# Tuning a Nanobody Against an SH3 Domain-Containing Protein

The target is an SH3 domain-containing protein from Sphingomonadales, and the binder is a nanobody, a small single-domain antibody. Residues are counted sequentially along each chain, not by an antibody numbering scheme.

Target sequence: MDKPDPRSVPLRGDLAHIALAGKYFVPHYAVPQPRTVMPGGAPLLAADEDGGEELCSLMEGDSFEVLDIAGAWAWGCLSVDGPVGYVQLDRLEPLS

Starting nanobody: EVQLVESGGGLVQAGGSLRLSCVASGIIDPNAGMAWYRQPPGNERDWVATIHRTITLYADSVKGRFTVSRDNAKNTLYLQMNSLEPEDTATYYCWDQRNRIWGQGTLVTVSS

In silico complex, binder last:
Amino acid sequence: MDKPDPRSVPLRGDLAHIALAGKYFVPHYAVPQPRTVMPGGAPLLAADEDGGEELCSLMEGDSFEVLDIAGAWAWGCLSVDGPVGYVQLDRLEPLS
Amino acid sequence: EVQLVESGGGLVQAGGSLRLSCVASGIIDPNAGMAWYRQPPGNERDWVATIHRTITLYADSVKGRFTVSRDNAKNTLYLQMNSLEPEDTATYYCWDQRNRIWGQGTLVTVSS
């Protein structure tokens, strides 16, 4: 596989979901941290910006598996087979 | 044990429509995702669409033409394919994210 679709494979240039070890070779692997989507839901975006393409809409209570956090954005997935994208961090329940 | 069986493939003219079905032989978790992939002749298997609960997501090449859905009462995943083009020719597979199993595939051939 030359170029997996970033919306279905949780892989970025230097970082991949830990379950992809042995399938994709990158410097770092992340263990998913499940977080619950806050009341009101959240858009799942293709990019870490407010004007980004909305891939779908997550609903309150959905479990989002966070792989990376940078600034106001969490990058992650609903499962290792996707959907994959960005959610605003303040739309996810804090870890206790 | 869960097995997936795709059906509905065949020969269709460009501009036509087909509906693929993927029937599961066991209990499918309705909260787990399922997906359609396709493998064009001589090429790699490409992602087409995912359904996770009520969330659907599509590859750019099929947005607006294909619709994924599921009927939990029938343990069946569907792919409605409209406005078919020769580039859609492929063997189509369903994928169960929870059990990590593939179906056997169903061939779709789109002629000009």
């Amino acid at each position: 596989m030359d170029k997996p679709d970033p919306r279905s494979v949780p892989l970025r240039g230097d970082l991949a979901h830990i379950a992809l070890a042995g399938k994709y070779f990158v410097p770092h692997y992340a263990v998913p941290q499940p977080r619950t989507v806050m009341p009101g839901g959240a858009p799942l975006l293709a990019a870490d910006e407010d004007g980004g393409e909305e891939l779908c809409s997550l609903m309150e209570g959905d479990s989002f598996e966070v792989l990376d956090i940078a600034g106001a954005w969490a990058w992650g997935c609903l499962s290792v087979d996707g959907p994959v994208g960005y959610v605003q961090l303040d739309r996810l329940e804090p870890l206790s | 044990e869960v097995q997936l069986v795709e059906s509905g493939g065949g020969l269709v003219q460009a501009g036509g429509s087909l509906r693929l079905s993927c029937v599961a032989s066991g209990i499918i978790d309705p909260n787990a995702g399922m997906a359609w992939y396709r493998q064009p002749p001589g090429n790699e298997r490409d992602w087409v669409a995912t359904i996770h609960r009520t969330i659907t997501l599509y590859a750019d090449s099929v947005k607006g033409r294909f619709t994924v859905s599921r009927d939990n009462a029938k343990n069946t995943l569907y792919l409605q394919m409209n406005s078919l083009e020769p580039e859609d020719t492929a063997t189509y597979y369903c994928w169960d994210q929870r059990n990590r199993i593939w179906g056997q595939g169903t061939l779709v051939t789109v002629s000009s």

Every structure here is a computer model, and every binding effect is a prediction scored from such models, not a laboratory measurement.

## Arg100→Phe

Problem: The starting design is the current lead. Its Arg100 sits in CDR3, the third binding loop. What happens if this long, charged side chain becomes a flat, greasy Phe?

Solution: Predicted affinity stays about the same, so the current lead is kept. Neither version gives a binding arrangement the model is sure of, so no contact can explain the result.

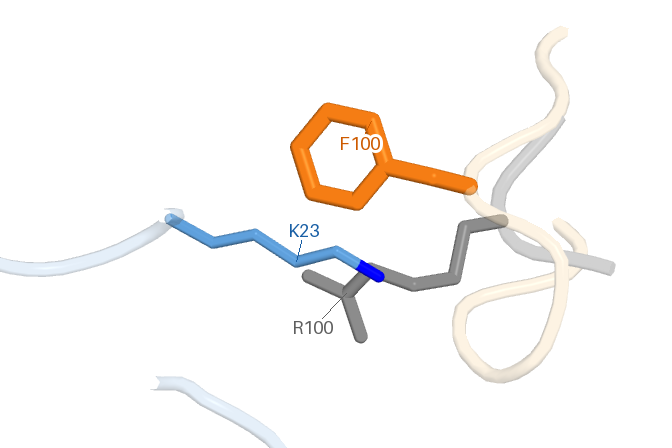
Arg100→Phe near the target's Lys23, with the old side chain in gray, the new one in orange and the target in blue. Each close-up shows one of several predicted models, with close polar atoms joined by dashes; some don't hold up in repeat predictions, and the text doesn't count them.

## Ile55→Gln with Thr56→Trp

Problem: Two neighbors in CDR2, the second binding loop, change together. Ile55 becomes polar Gln, and small Thr56 becomes bulky Trp. Does the exchange pay?

Solution: The pair is predicted to be harmful, and the current lead stays. The placement is uncertain before and after, so the harm can't be traced to either swap.

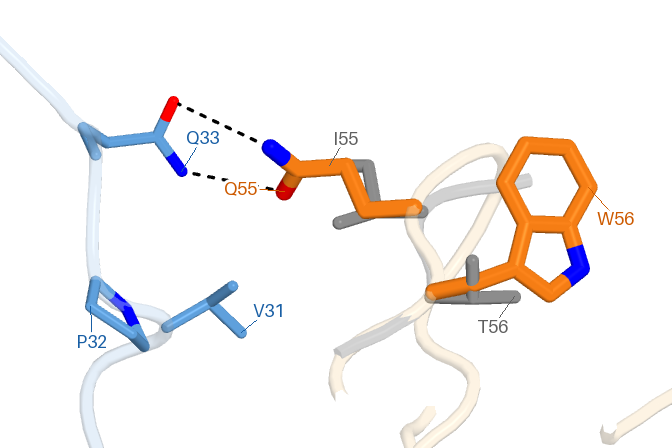
Ile55→Gln and Thr56→Trp, shown with the target's Val31, Pro32 and Gln33.

## Gly33→Ala

Problem: Gly33, in CDR1, has no side chain at all. Can it take the smallest possible addition, the single methyl group of Ala?

Solution: Predicted affinity falls, and the candidate is dropped. With no dependable pose for either version, the contacts are silent on why.

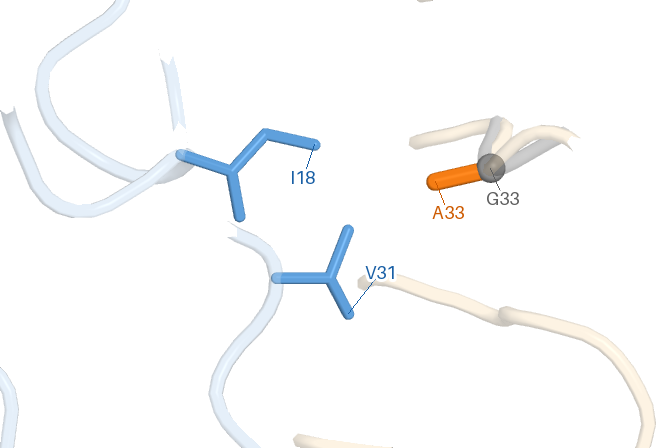
Gly33→Ala, shown with the target's Ile18 and Val31.

## Arg100→His

Problem: Back in CDR3, the current lead still carries Arg100. Would His, a smaller ring that remains polar, serve better there?

Solution: No, this swap is predicted to be harmful, and the current lead remains. Once more the modelled placement is too unsure to offer a reason.

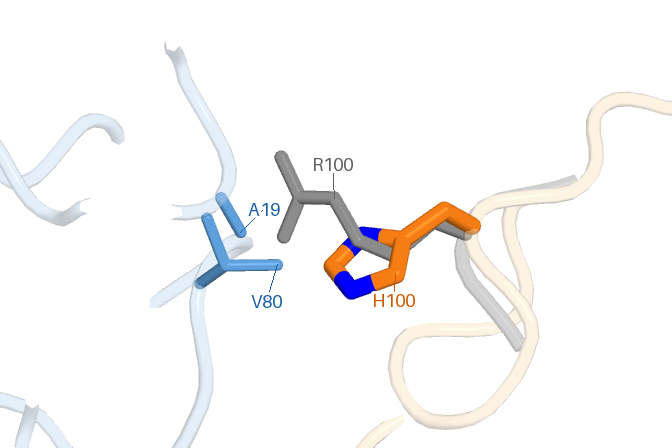
Arg100→His, shown with the target's Ala19 and Val80.

## Gln97→Lys with Arg100→Phe

Problem: Phe returns at position 100, this time alongside a second CDR3 swap that turns neutral Gln97 into positively charged Lys. Does the company matter?

Solution: Predicted affinity rises sharply, and this candidate becomes the current lead. The model now settles on a clear interface. Lys97 hydrogen-bonds to both the side chain and the backbone of the target's Ser8 and rests against its Asp81, while Phe100 lies against Leu20 and Lys23. Since Phe100 alone changed little, the gain appears to need Lys97; whether Lys97 would manage without Phe100 is untested.

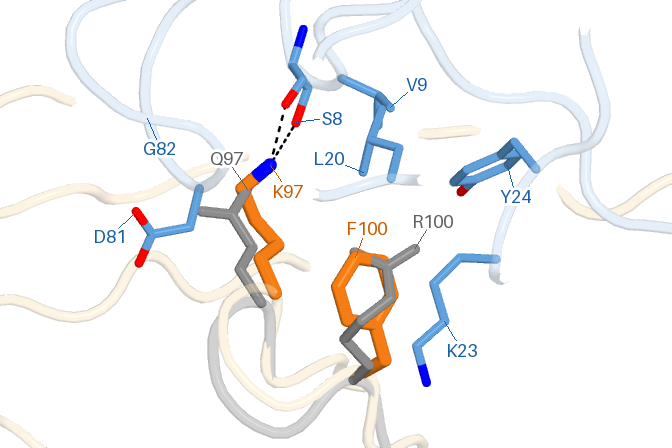
Gln97→Lys and Arg100→Phe beside the target's Ser8, Leu20, Lys23 and Asp81.

## Arg98→Tyr

Problem: Between those two positions in CDR3 sits Arg98. Can an uncharged aromatic, Tyr, take over from its positive charge?

Solution: The swap is predicted to be very harmful, so the current lead holds. Arg98 lies along the target's Asp81 and forms a salt bridge with it, a pairing of opposite charges. With Tyr98 the model loses its confident placement, probably because Tyr can't supply that charge.

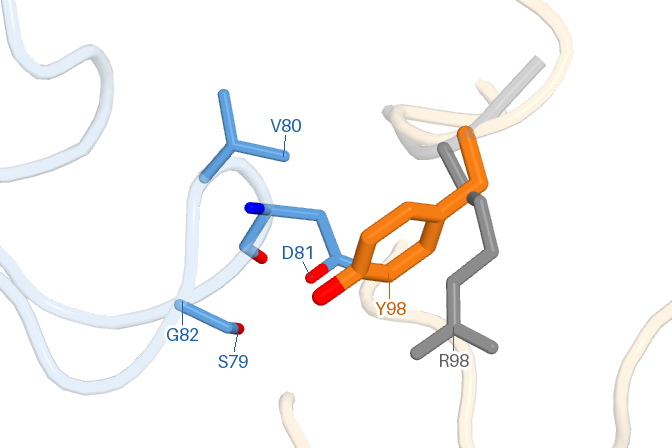
Arg98→Tyr beside the target's Ser79, Val80, Asp81 and Gly82.

## Ala32→Ser with Phe100→Lys

Problem: One swap adds a small hydroxyl in CDR1, at Ala32. The other replaces the aromatic Phe100 in CDR3 with charged Lys. Can the interface absorb both?

Solution: Predicted affinity drops steeply, and the current lead is unchanged. Before the swaps, Ala32 only grazes the target's Asp81, whereas Phe100 rests on Leu20 and Lys23. Afterward no reliable pose remains. Placing a positive Lys near the target's own Lys23 may be part of the trouble, but the two swaps were never separated.

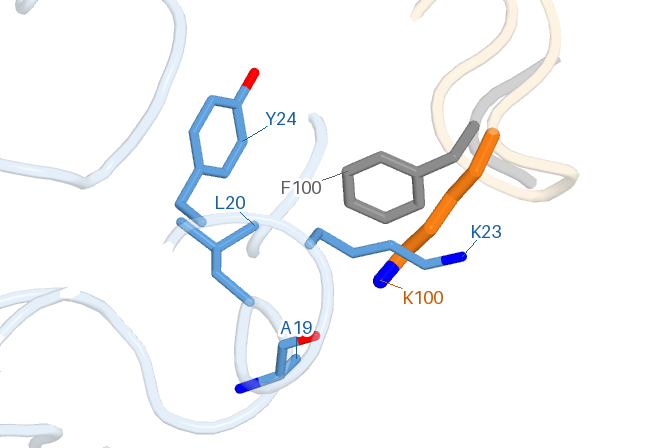
The Phe100→Lys swap beside the target's Ala19, Leu20, Lys23 and Tyr24.

## Gly33→Arg

Problem: Gly33 in CDR1 gets another test, now in the improved background. Might a long, positively charged Arg find something useful to hold?

Solution: It is predicted to be strongly harmful, and the current lead stays. Gly33 uses its backbone, not a side chain, to hydrogen-bond to the target's Asp81. With Arg33 the confident arrangement disappears, perhaps because so large a side chain doesn't fit where there was none.

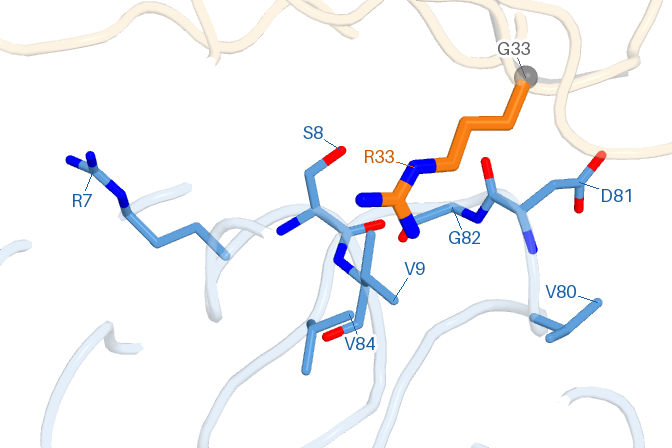
Gly33→Arg beside the target's Ser8, Val9, Asp81 and Gly82.

## Phe100→Tyr

Problem: Tyr is Phe plus one hydroxyl group. Is that small polar addition tolerated at position 100 in CDR3?

Solution: Predicted affinity falls sharply, and the current lead keeps its Phe. Tyr100 still lies against the target's Lys23 but no longer against Leu20. A likely reason is that the polar hydroxyl suits greasy Leu20 poorly, though one lost contact seems modest beside so large a fall.

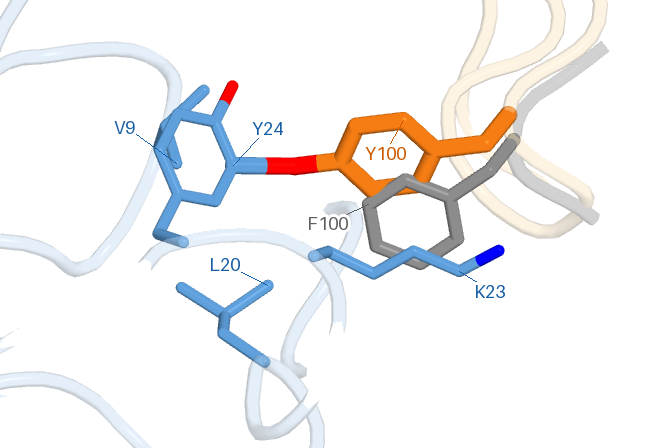
Phe100→Tyr beside the target's Val9, Leu20, Lys23 and Tyr24.

## Arg98→Ser

Problem: Arg98 is tried again, this time with Ser, which is small, polar and uncharged. Is being compact and polar enough at this CDR3 position?

Solution: It isn't, according to the model: the swap is predicted to be severely harmful, and the current lead survives. The salt bridge and close contact with the target's Asp81 vanish along with the confident pose. Ser is too short and lacks the charge, which probably accounts for the loss.

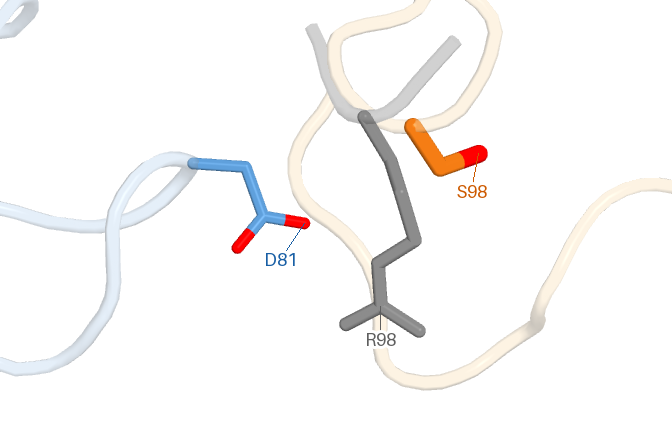
Arg98→Ser beside the target's Asp81.

## His52→Phe

Problem: His52, in CDR2, is a polar ring. Would the larger, purely hydrophobic ring of Phe do better?

Solution: Predicted affinity rises, and the candidate becomes the current lead. His52 hydrogen-bonds to the target's Ser79 and touches Asp81, Gly82 and Pro83. Phe52 gives up the hydrogen bond, keeps those three neighbors, and adds contact with Leu78 and Ser79. The broader greasy surface likely outweighs the lost bond.

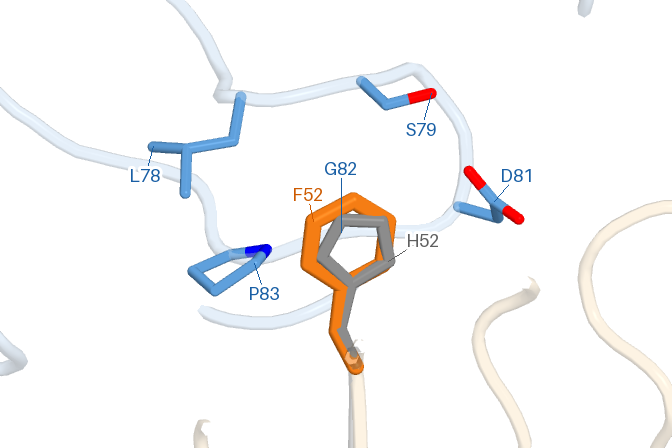
His52→Phe beside the target's Leu78, Ser79, Asp81, Gly82 and Pro83.

## Phe52→Tyr

Problem: At position 100, adding a hydroxyl to Phe was costly in the model. Does the same change cost as much at position 52 in CDR2?

Solution: This one is predicted to be harmless, with no real change, so the current lead keeps Phe52. Tyr52 touches the same five target residues: Leu78, Ser79, Asp81, Gly82 and Pro83. The ring appears to matter here more than the hydroxyl.

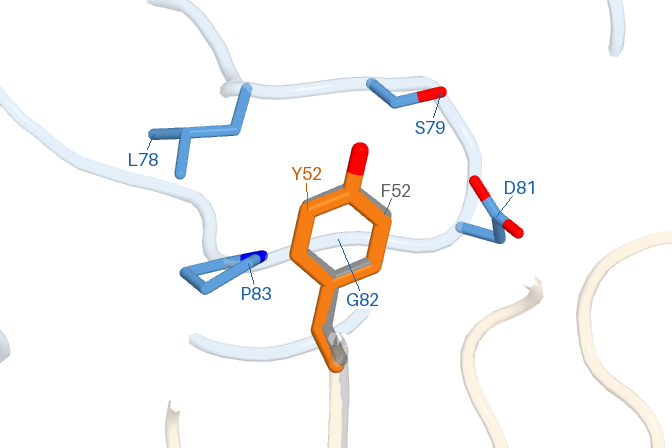
Phe52→Tyr beside the target's Leu78, Ser79, Asp81, Gly82 and Pro83.

## Trp95→Glu

Problem: Trp95 opens CDR3 with the largest side chain of all. What if it becomes Glu, smaller and negatively charged?

Solution: The swap is predicted to be helpful, and it gives a new current lead. Trp95 lies against the target's Val9, while Glu95 has no lasting contact of its own. Elsewhere, the binder's Arg45 gains a salt bridge with the target's Asp2, Tyr37 moves from Asp2 to Pro4, Leu57 reaches Arg7, and Phe100 loses Tyr24. These shifts accompany the gain but don't clearly explain it.

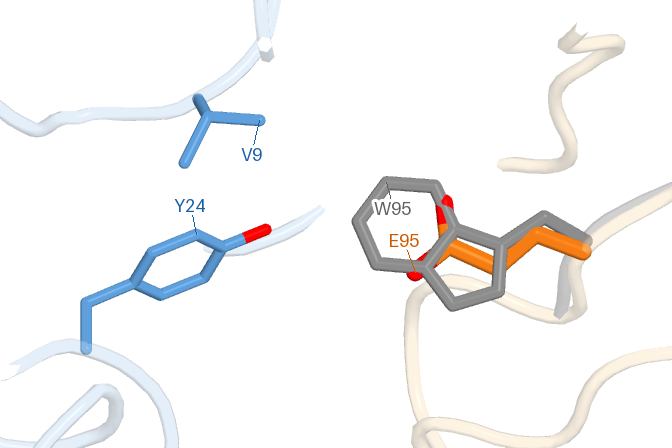
Trp95→Glu beside the target's Val9 and Tyr24.

## Ile55→Trp with Phe100→Leu

Problem: A CDR2 residue grows as a CDR3 residue shrinks. Ile55 becomes Trp, and Phe100 becomes Leu, which is still greasy but has no ring. Is this a fair trade?

Solution: Predicted affinity plunges, and the current lead is retained. Ile55 touches the target's Cys56 and Pro83; Trp55 loses Cys56 but gains Ser8, Leu55 and a hydrogen bond to Leu55's backbone. Leu100 keeps Lys23 and loses Leu20. Leu's smaller surface may contribute, but the blame can't be divided between the swaps.

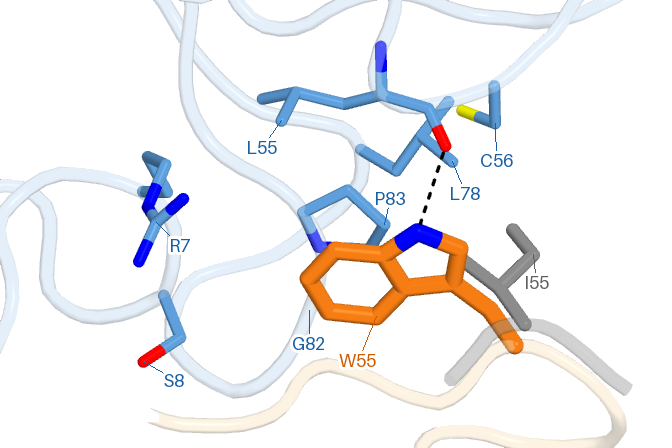
The Ile55→Trp swap beside the target's Ser8, Leu55, Cys56 and Pro83.

## Phe52→Ala

Problem: Phe and Tyr perform alike at position 52 in CDR2. How much of the predicted binding depends on having a large side chain there at all?

Solution: A great deal, it seems, as predicted affinity falls sharply and the current lead stands. Ala52 merely grazes the target's Asp81, Gly82 and Pro83, and loses Leu78 and Ser79 altogether. The binder's Leu57 also lets go of the target's Leu55. Ala is probably just too small to cover this surface.

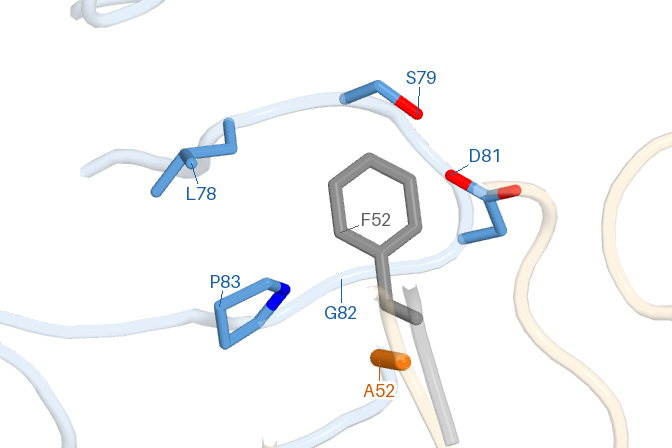
Phe52→Ala beside the target's Leu78, Ser79, Asp81, Gly82 and Pro83.

## Ile55→Tyr with Ala59→Leu

Problem: Both swaps enlarge CDR2, with Tyr replacing Ile55 and Leu replacing Ala59. Does more reach mean better binding?

Solution: The pair is predicted to be harmful, and the current lead continues. Tyr55 keeps Cys56 and Pro83 and gains several target neighbors, including hydrogen bonds to Asp62 and to Met59's backbone. Residue 59 has only a glancing touch on Arg7 either way. Meanwhile Tyr37 loses Pro4, Arg45 loses a backbone bond to Lys3, and Thr50 loses its hydrogen bond to Ser8. The new contacts may not repay those losses, and neither swap can be singled out.

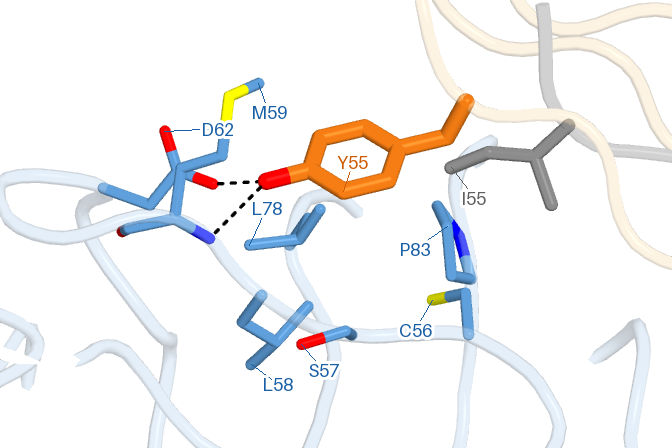
The Ile55→Tyr swap beside the target's Cys56, Met59, Asp62 and Pro83.

## Asn31→Thr

Problem: Asn31 lies in CDR1. Does trading it for Thr, another small polar residue, make any difference?

Solution: The swap is predicted to be neutral, and the current lead is kept. Both residues make only marginal contact with the target's Asp81, so there is little here to win or lose.

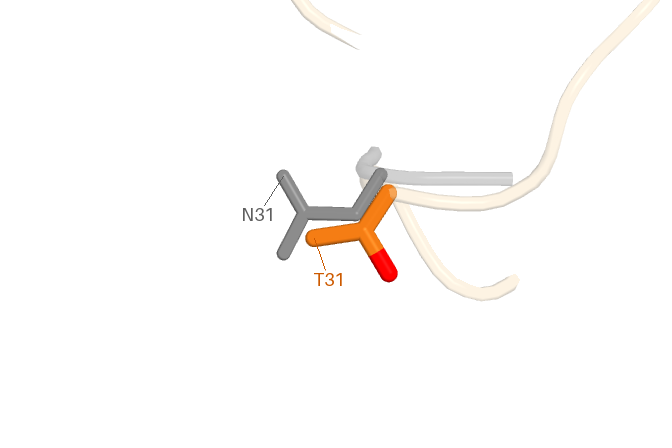
Asn31→Thr, with no target residue close enough to be drawn.

## The design that comes out ahead

The overall best is the lead reached with Trp95→Glu. It differs from the start by four swaps, His52→Phe, Trp95→Glu, Gln97→Lys and Arg100→Phe, and its predicted affinity is far higher.

Final nanobody: EVQLVESGGGLVQAGGSLRLSCVASGIIDPNAGMAWYRQPPGNERDWVATIFRTITLYADSVKGRFTVSRDNAKNTLYLQMNSLEPEDTATYYCEDKRNFIWGQGTLVTVSS

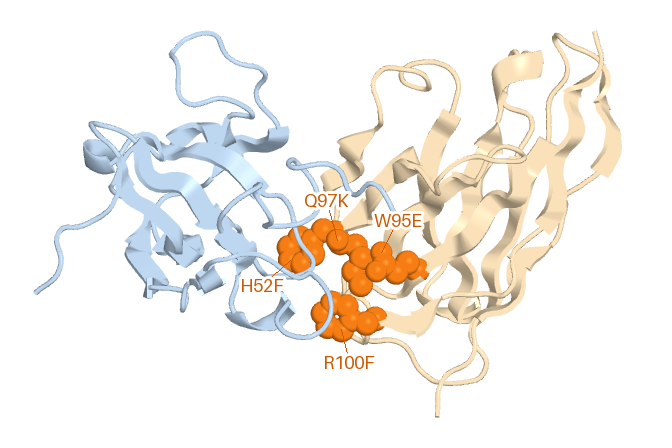
The whole final complex, with the target in pale blue, the binder in pale orange and the changed side chains as orange spheres.

## What this target wants from a binder

The predictions favor a positive charge facing the target's Asp81. Arg98 fills that role, and both uncharged replacements fail badly. Lys97 adds hydrogen bonds to Ser8 and seems necessary for the first large gain, though it was never tested alone. Gly33 is best left bare: Ala and Arg both score worse, and its backbone already bonds to Asp81.

Two positions call for aromatic rings. Position 52 needs a broad one across Leu78 to Pro83, where Phe and Tyr do equally well, His does less well and Ala fails. Position 100 is stricter. With Lys97 present, Phe against Leu20 and Lys23 is favored and Tyr is costly; Lys and Leu also did badly, but each arrived with another swap.

Ile55 looks worth keeping beside Cys56 and Pro83, with some doubt, since all its replacements came paired. Glu95 is favored over Trp for reasons the contacts leave open, and position 31 seems tolerant.

The final model also pairs Arg45 with the target's Asp2, Asp60 with Arg7, and Lys63 with Glu53. None of these binder residues was varied, so their importance is a guess. Overall, the predictions favor matching charge at Asp81 and greasy rings at positions 52 and 100, and they warn against assuming that a bigger side chain, or a longer list of contacts, means a better binder.